A nanobody against a metal-binding protein from Rhodobacterales

The target was a metal-binding protein from Rhodobacterales: MTKTIDHCILICATCKGTGDANRMRAALAARVSKRFALRAVECMAGCDRPISVGLQGPGKTQYLFGEIETEADIEAISVFAQQYLTNETGWSKASDRPKELRNKTLARLPAPRSEGKL

The starting binder was a nanobody (VHH), numbered here sequentially along its chain: EVQLVESGGGVVQPGGSLRLSCAASGFTSSIGYGYWYRQAAGIERELIASIFRGDDTVYADSVKGRFTISRDNSENTMYLQMNSLRAEDTGLYYCVKRYFSSSYSGDYRDVWGQGTLVTVSS

Folding the sequences together gives this model.
């Protein structure tokens, strides 16, 4: 597949505990490109809507989703991850994303700036 | 034993169309994730199209708008419709299916076809 890990998927280990986060991490690792590092992390402020899952890539818009629990949700994250990988900026309209994620977007943040640009 | 057999490759002029098929033998009605890869001489394999269990699709920028992945739910066959073909589309095209042990398992098995050759030349 790919030889370089340059993207990240973040899985909240706080809201439902590390066991649930590790199960989700394993399921997603089998379903997304090897270019994604999958990390169980502390709360990302999505605990009202567990489990929260974040996606990051170099120079790309960042996303945080909540209520990722079911098989359909895991597949939706996997679909979105592949869309995200092939999208140079990472930005997409909500209607272009899997329908299971339309009402589960907690945050969409602009790509980090590399220098003094504002 | 599970096998994938691609067909539909051939020689076509620029601007032409081809439809590739990927027939699975030894499978029942189970549907995993499906993929098409291509490989031109001297370069790495490129993932160009993906189809997920719920029929969501994702394409590489190089083929988006020109290629369409699909499948027949009543058959174990996946397709790649290739329109507006260009010389740079020349290569060996592979279908791949990934089967998961369960919904929450990290266990999976990839099955690869042997490839079908597409040549786009004037």
């Amino acid at each position: 597949m790919t030889k370089t890990i340059d993207h990240c998927i973040l899985i909240c280990a706080t809201c439902k505990g590390t066991g649930d986060a590790n199960r989700m991490r394993a399921a997603l690792a089998a379903r997304v490109s090897k270019r994604f590092a999958l990390r169980a992390v502390e709360c990302m402020a999505g605990c009202d809507r567990p489990i929260s899952v974040g996606l990051q890539g170099p120079g790309k818009t960042q996303y945080l989703f909540g209520e990722i629990e079911t098989e359909a949700d895991i597949e939706a994250i996997s679909v979105f991850a592949q869309q995200y990988l092939t999208n140079e900026t990472g930005w997409s309209k909500a209607s272009d994303r899997p329908k299971e994620l339309r009402n589960k977007t907690l945050a969409r943040l602009p790509a980090p700036r590399s220098e003094g640009k504002l | 034993e599970v096998q994938l057999v691609e067909s539909g490759g051939g020689v076509v002029q620029p601007g032409g169309s081809l439809r590739l098929s990927c027939a699975a033998s030894g499978f029942t009605s189970s549907i995993g994730y499906g993929y098409w890869y291509r490989q031109a001489a001297g370069i790495e394999r490129e993932l160009i199209a993906s189809i997920f269990r719920g029929d969501d699709t994702v394409y590489a920028d190089s083929v988006k708008g020109r290629f369409t992945i699909s499948r027949d739910n009543s058959e174990n066959t996946m397709y790649l419709q290739m329109n507006s073909l260009r010389a740079e589309d020349t290569g060996l095209y592979y279908c791949v299916k990934r089967y998961f042990s369960s919904s929450y398992s990290g266990d999976y098995r990839d099955v690869w076809g042997q490839g079908t050759l597409v040549t786009v030349s004037s």

The site was largely helical. One stretch of the target presented Ala30 and Arg31, while another presented the acidic Glu71 and Glu75, followed by Ser78, Val79, Gln82 and Gln83. The nanobody's CDR2 loop lay along the second stretch, while CDR1 and CDR3 reached both. All structures and binding outcomes described here were predicted by computer rather than measured.

Round 1 combined the binder edits Phe52→Lys, Arg53→Asn and Phe100→Asp. In CDR2, Phe52 had rested on target Ser78, Val79 and Gln82, and Arg53 had formed salt bridges with target Glu71 and Glu75. In CDR3, Phe100 had covered target Ala30 and Arg31. The combination was predicted to be strongly deleterious and gave no reliable binding geometry. Replacing packed rings with charges may have been costly, but no single edit could be blamed.

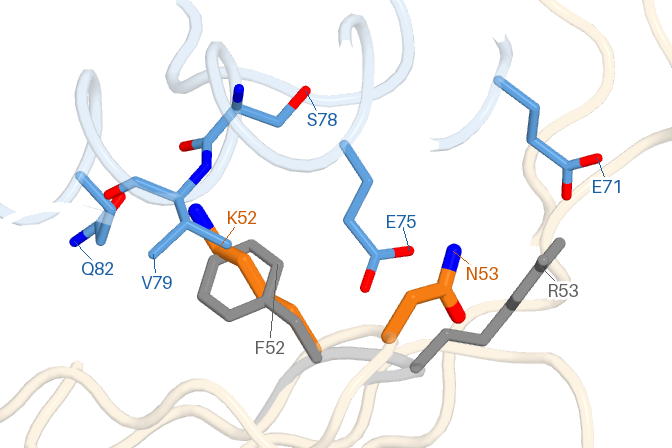
Arg53→Asn and Phe52→Lys overlaid on the earlier pose, with old side chains gray, new ones orange, and target Glu71, Glu75, Ser78, Val79 and Gln82 blue. Only one of the repeated predictions is pictured each time, with dashes for its possible hydrogen bonds; only those that persist from model to model count as bonds in the text.

Round 2 tried Phe100→Met alone, replacing the ring over target Ala30 and Arg31. It was predicted to be severely deleterious, and the binder could not be placed with confidence. Since methionine is also hydrophobic, the ring's flat, rigid shape probably mattered.

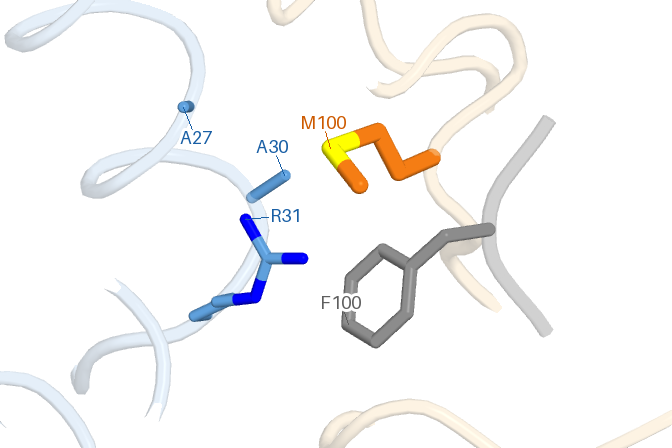
Phe100→Met beside target Ala27, Ala30 and Arg31.

In round 3, Arg98→Ile replaced a CDR3 side chain that hydrogen-bonded to the backbone of target Ala30. The predicted effect was strongly deleterious, leaving the pose uncertain. Isoleucine's side chain cannot donate such a bond, a plausible cause.

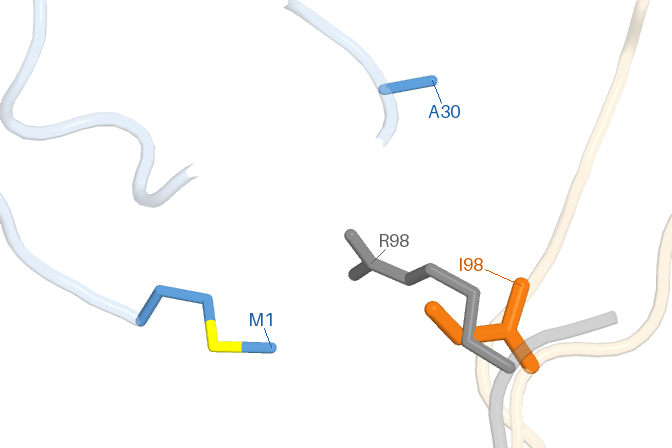
Arg98→Ile overlaid on the earlier pose, near target Met1 and Ala30.

Round 4 made Phe52→Met, where the ring had lain against target Ser78, Val79 and Gln82. This was predicted to be highly deleterious, and no dependable complex emerged. A flexible chain may cover this helical surface less well than an aromatic face.

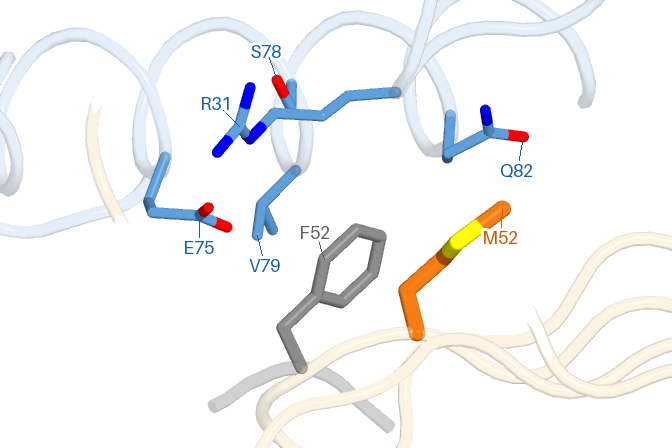
Phe52→Met with target Arg31, Glu75, Ser78, Val79 and Gln82.

Round 5 joined Ser50→Tyr, Arg98→Lys and Ser102→Asp. Ser50 in CDR2 had only grazed target Gln82, Arg98 had bonded to target Ala30, and Ser102 in CDR3 had made a backbone hydrogen bond to target Arg31. Together the edits were predicted to be strongly deleterious, with no clear placement of the binder. Keeping a positive charge at position 98 was not enough in this company, although either other edit could have caused the loss.

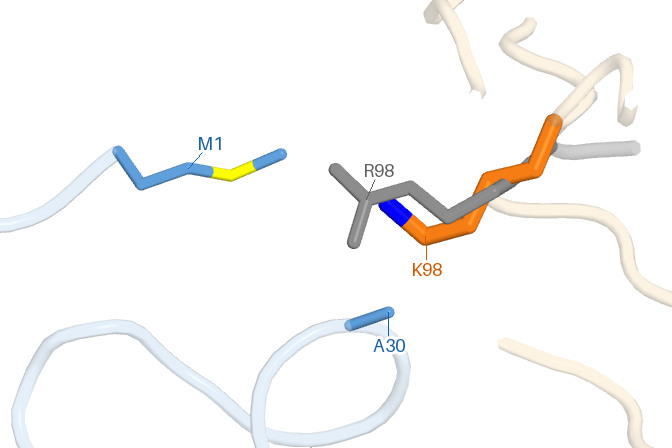
Arg98→Lys overlaid on the earlier pose, near target Met1 and Ala30.

Round 6 brought Asp56→Leu, Arg98→Lys and Ser102→Gly. Asp56 in CDR2 had leaned on target Val79, while the other two had bonded to target Ala30 and Arg31, respectively. The set was predicted to be severely deleterious, and its geometry was unresolved. Lysine, shorter than arginine and shared with the previous round, was a reasonable suspect but was not tested alone.

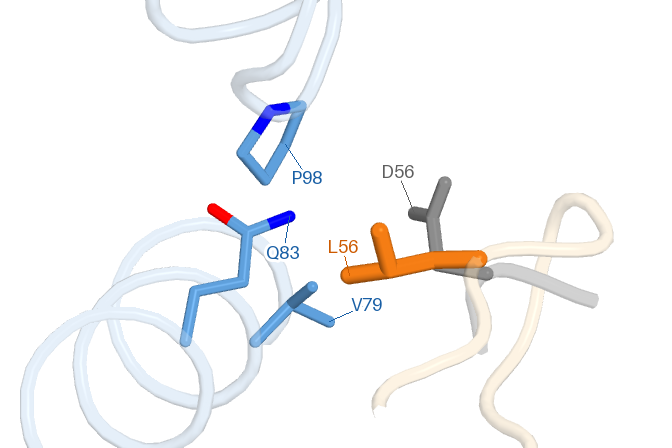
Asp56→Leu overlaid on the earlier pose, with target Val79, Gln83 and Pro98.

In round 7, Phe52→Asn and Asp56→Trp changed residues touching target Val79, and Phe100→Ala removed the ring over target Ala30 and Arg31. A strongly deleterious effect was predicted, without a trustworthy pose. Losing both phenylalanines could explain it, so little could be concluded about the tryptophan.

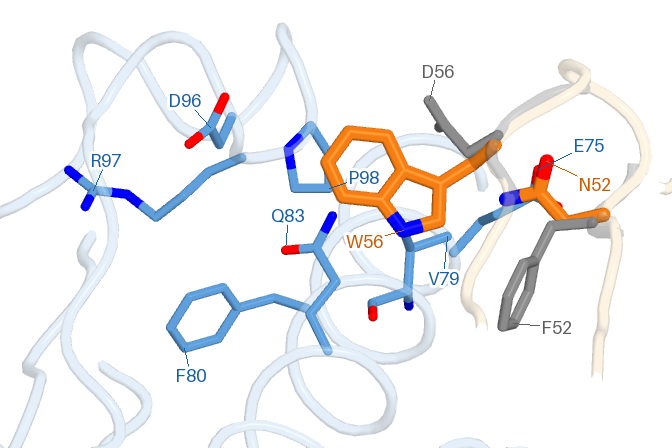
Phe52→Asn and Asp56→Trp overlaid on the earlier pose, among target residues including Glu75, Val79, Phe80 and Gln83.

Round 8 tried Arg98→Val at the hydrogen bond to the backbone of target Ala30. It was predicted to be highly deleterious, and the binder found no convincing position. Like isoleucine, valine presumably lacked both the reach and the donor group.

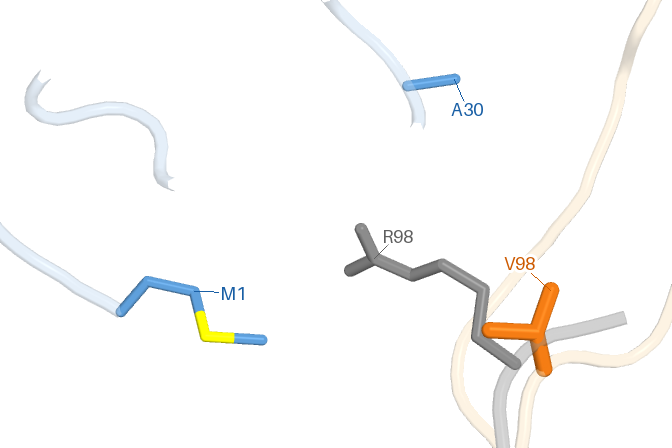
Arg98→Val overlaid on the earlier pose, near target Met1 and Ala30.

Round 9 altered the same contact with Arg98→Trp. This too was predicted to be strongly deleterious, with the pose in doubt. Tryptophan has bulk and a donor, which suggested that arginine's particular geometry or charge was needed.

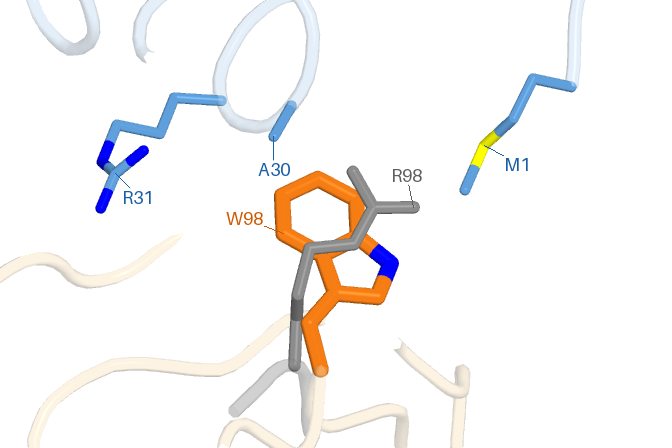
Arg98→Trp overlaid on the earlier pose, near target Met1, Ala30 and Arg31.

Round 10, still working from the starting sequence, made Arg53→Ser. The arginine had salt-bridged to target Glu71 and Glu75 and made a backbone hydrogen bond to the latter. The edit was predicted to be beneficial, giving a new best design so far. Serine kept the backbone bond and gave up the salt bridges, which were apparently dispensable. The contacts did not explain the gain itself.

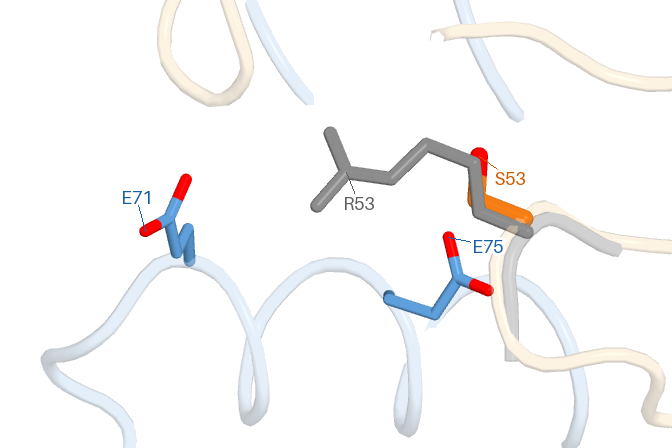
Arg53→Ser beside target Glu71 and Glu75.

Round 11 followed with Ser53→Tyr, at the residue whose backbone bonded to target Glu75. The predicted result was severely deleterious, so serine stayed. Tyrosine kept that bond and pressed against the glutamate, but the neighboring binder Gly54 lost its own backbone bond to it. The broad ring may have disturbed the loop's close fit.

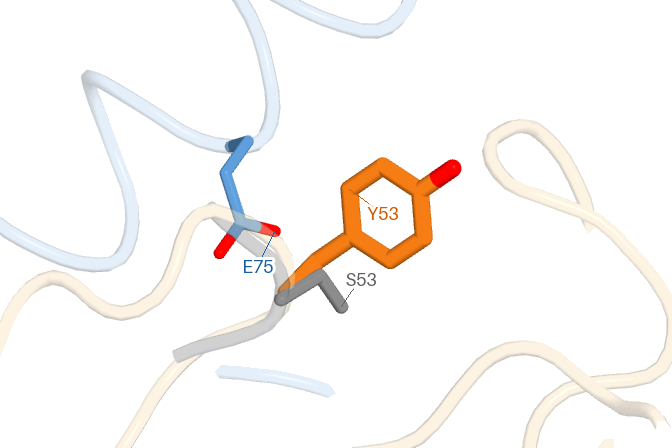
Ser53→Tyr beside target Glu75.

In round 12, Ser102→Gly changed a residue with a backbone hydrogen bond to target Arg31. It was predicted to be beneficial and was carried forward. The bond persisted, so the contacts offered no explanation, though glycine may have eased the CDR3 turn. The loss in round 6 now seemed more likely to stem from its other edits.

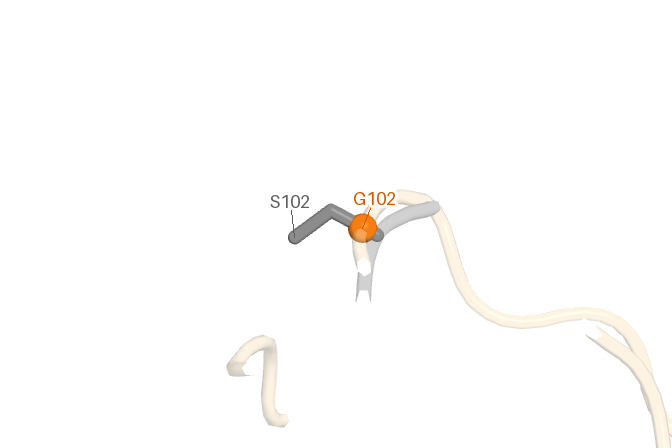
Ser102→Gly, with no target residue near enough to be drawn.

Round 13 combined Gly32→Tyr, Ser103→Pro and Tyr104→Phe. Gly32 in CDR1 had no consistent contact. In CDR3, Ser103 had made a backbone bond to target Arg31 and both touched and hydrogen-bonded to target Glu71, while Tyr104 by then lay against target Arg23, Met24 and Ile74. The trio was predicted to be beneficial, and all three entered the best design so far.

Binder Tyr32 still made no lasting contact. Pro103 lost the hydrogen bond to target Glu71 but kept the other interactions, and Phe104 settled among target Arg23, Ala27, Thr70, Glu71 and Ile74. Proline may have stiffened the loop while phenylalanine fitted between the helices, but the credit could not be divided.

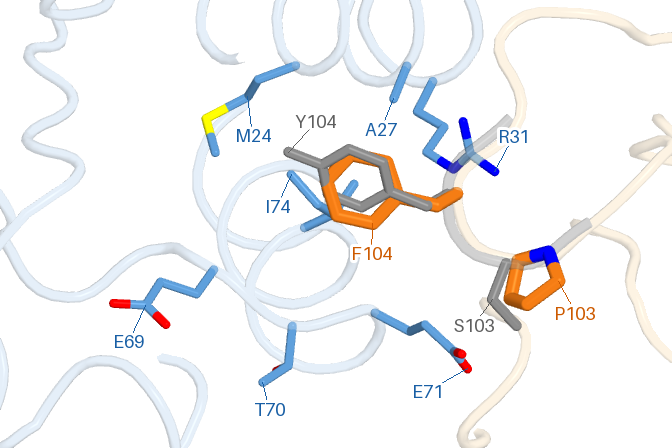
Tyr104→Phe and Ser103→Pro among target residues including Met24, Ala27, Arg31, Glu71 and Ile74.

Round 14 tried Ser53→Gly, when serine was bonding to target Glu75 through both side chain and backbone. The edit was predicted to be neutral and was not kept. Glycine retained the backbone bond, implying that the hydroxyl added little.

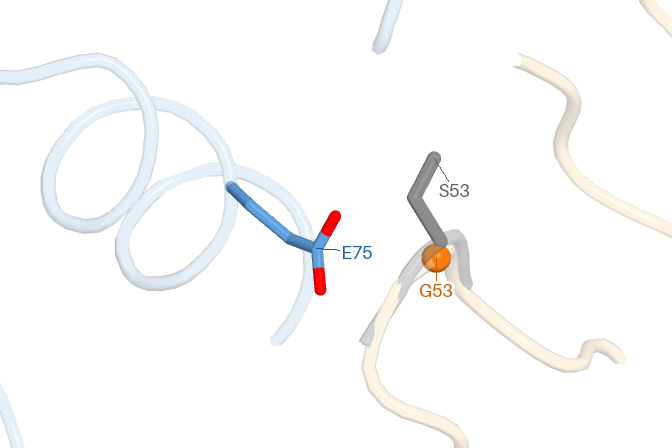
Ser53→Gly beside target Glu75.

Round 15 made Phe52→Tyr, Ser53→Arg and Pro103→Gly. Phe52 had covered target Glu75, Ser78 and Val79, Ser53 had bonded to target Glu75, and Pro103 had engaged target Arg31 and Glu71. The combination was predicted to be strongly deleterious. The binder shifted, Tyr52 and Gly103 held no stable contacts, and Arg53 merely brushed target Glu75. Binder Gly54 and Gly102 also lost their backbone bonds, and Phe104 left target Thr70. An added hydroxyl or a loosened CDR3 might have been responsible.

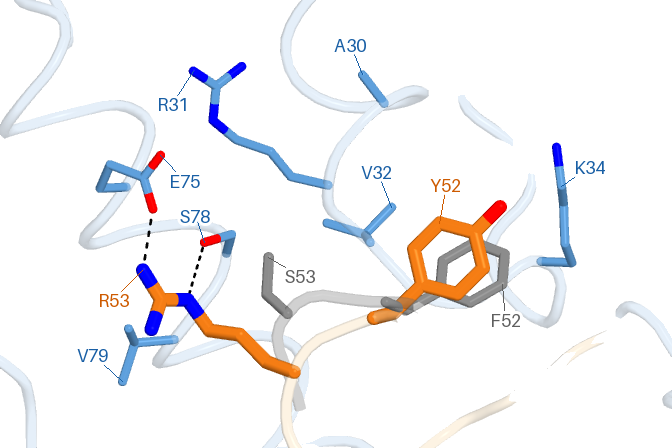
Phe52→Tyr and Ser53→Arg, with the old binder overlaid on the new pose, near target residues including Arg31, Glu75, Ser78 and Val79.

Round 16 isolated Ser53→Arg, again replacing the serine bonded to target Glu75. A neutral effect was predicted, and serine remained. Arginine kept the backbone bond and salt-bridged to target Glu71. Serine's earlier advantage therefore seemed to depend on the surrounding sequence, and arginine alone did not account for round 15.

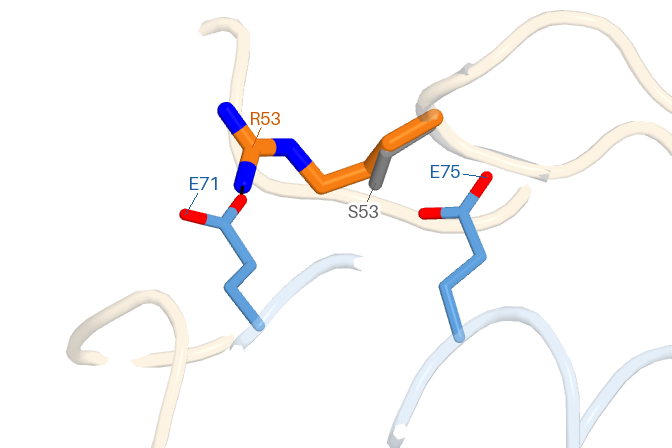
Ser53→Arg beside target Glu71 and Glu75.

In round 17, Phe104→Tyr added a hydroxyl to the ring lying among target Arg23, Ala27, Thr70, Glu71 and Ile74. It was predicted to be neutral and was not adopted. Tyrosine occupied much the same place, touching target Met24 instead of Glu71. The ring seemed to matter more than the hydroxyl, casting doubt on this position as the source of the gain in round 13.

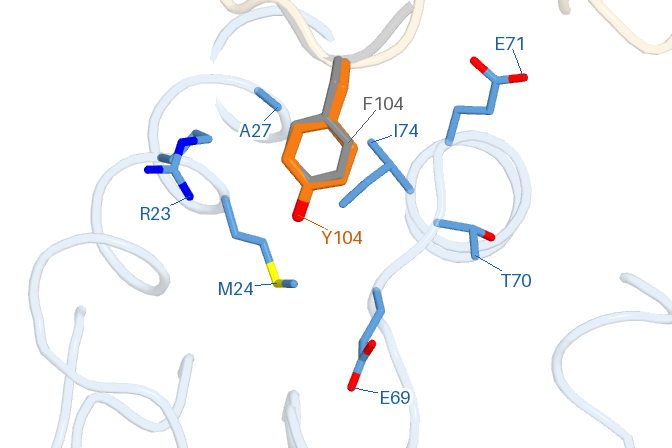
Phe104→Tyr among target residues including Arg23, Met24, Ala27, Thr70 and Ile74.

Round 18 made Tyr33→Asp in CDR1, where the tyrosine had spanned target Arg31 and Glu75. The edit was predicted to be highly deleterious, leaving no credible binding arrangement. Aspartate was probably too short to fill that space and may have been repelled by the glutamate.

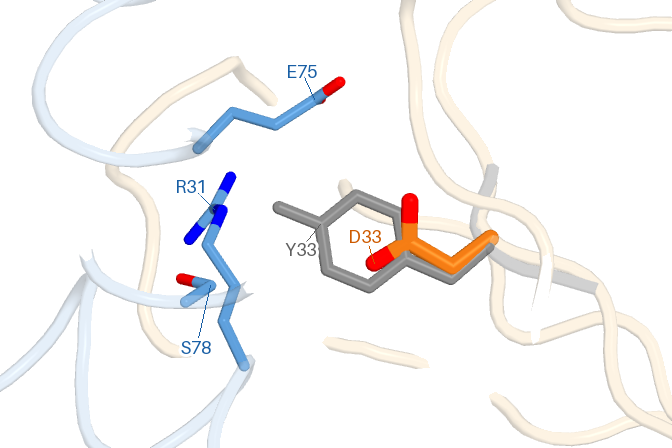
Tyr33→Asp overlaid on the earlier pose, with target Arg31, Glu75 and Ser78.

Round 19 tried Phe104→Gln, replacing the ring seated around target Ala27 and Ile74. It was predicted to be severely deleterious. The binder adopted a different pose, in which Gln104 made a backbone hydrogen bond to target Gln83. A polar amide apparently could not anchor the loop as either aromatic residue had.

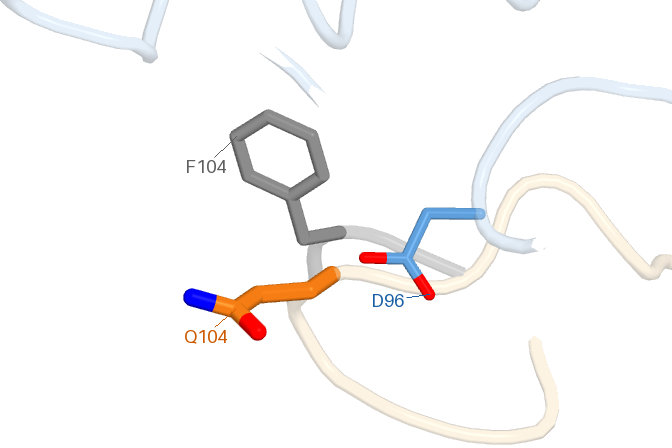
Phe104→Gln, with the old binder overlaid on the new pose, near target Asp96.

The best design overall came from round 13 and carried Gly32→Tyr, Arg53→Ser, Ser102→Gly, Ser103→Pro and Tyr104→Phe. Its predicted binding was far better than the starting design's, and its interface was modelled with confidence.

Its sequence was: EVQLVESGGGVVQPGGSLRLSCAASGFTSSIYYGYWYRQAAGIERELIASIFSGDDTVYADSVKGRFTISRDNSENTMYLQMNSLRAEDTGLYYCVKRYFSGPFSGDYRDVWGQGTLVTVSS

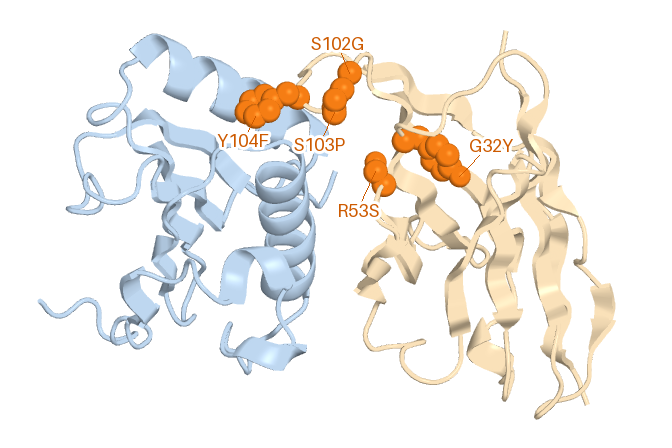
The whole final complex, with the target pale blue, the binder pale orange and side chains that differ from the start as orange spheres.

For this target, the predictions favored aromatic side chains against the helices: binder Tyr33 across target Arg31 and Glu75, Phe52 over target Ser78 and Val79, Phe100 over target Ala30 and Arg31, and phenylalanine or tyrosine at position 104 near target Ala27 and Ile74. They also favored binder Arg98 reaching the backbone of target Ala30, along with backbone hydrogen bonds from binder positions 53 and 54 to target Glu75 and from 102, 103 and 105 to target Arg31. Glycine was preferred to serine at 102, while Tyr32 and Pro103 were supported only as part of a group. Position 53 ultimately accepted serine, glycine or arginine. The predictions disfavored tyrosine at 53, methionine at 52 or 100, hydrophobic replacements at 98, aspartate at 33 and glutamine at 104.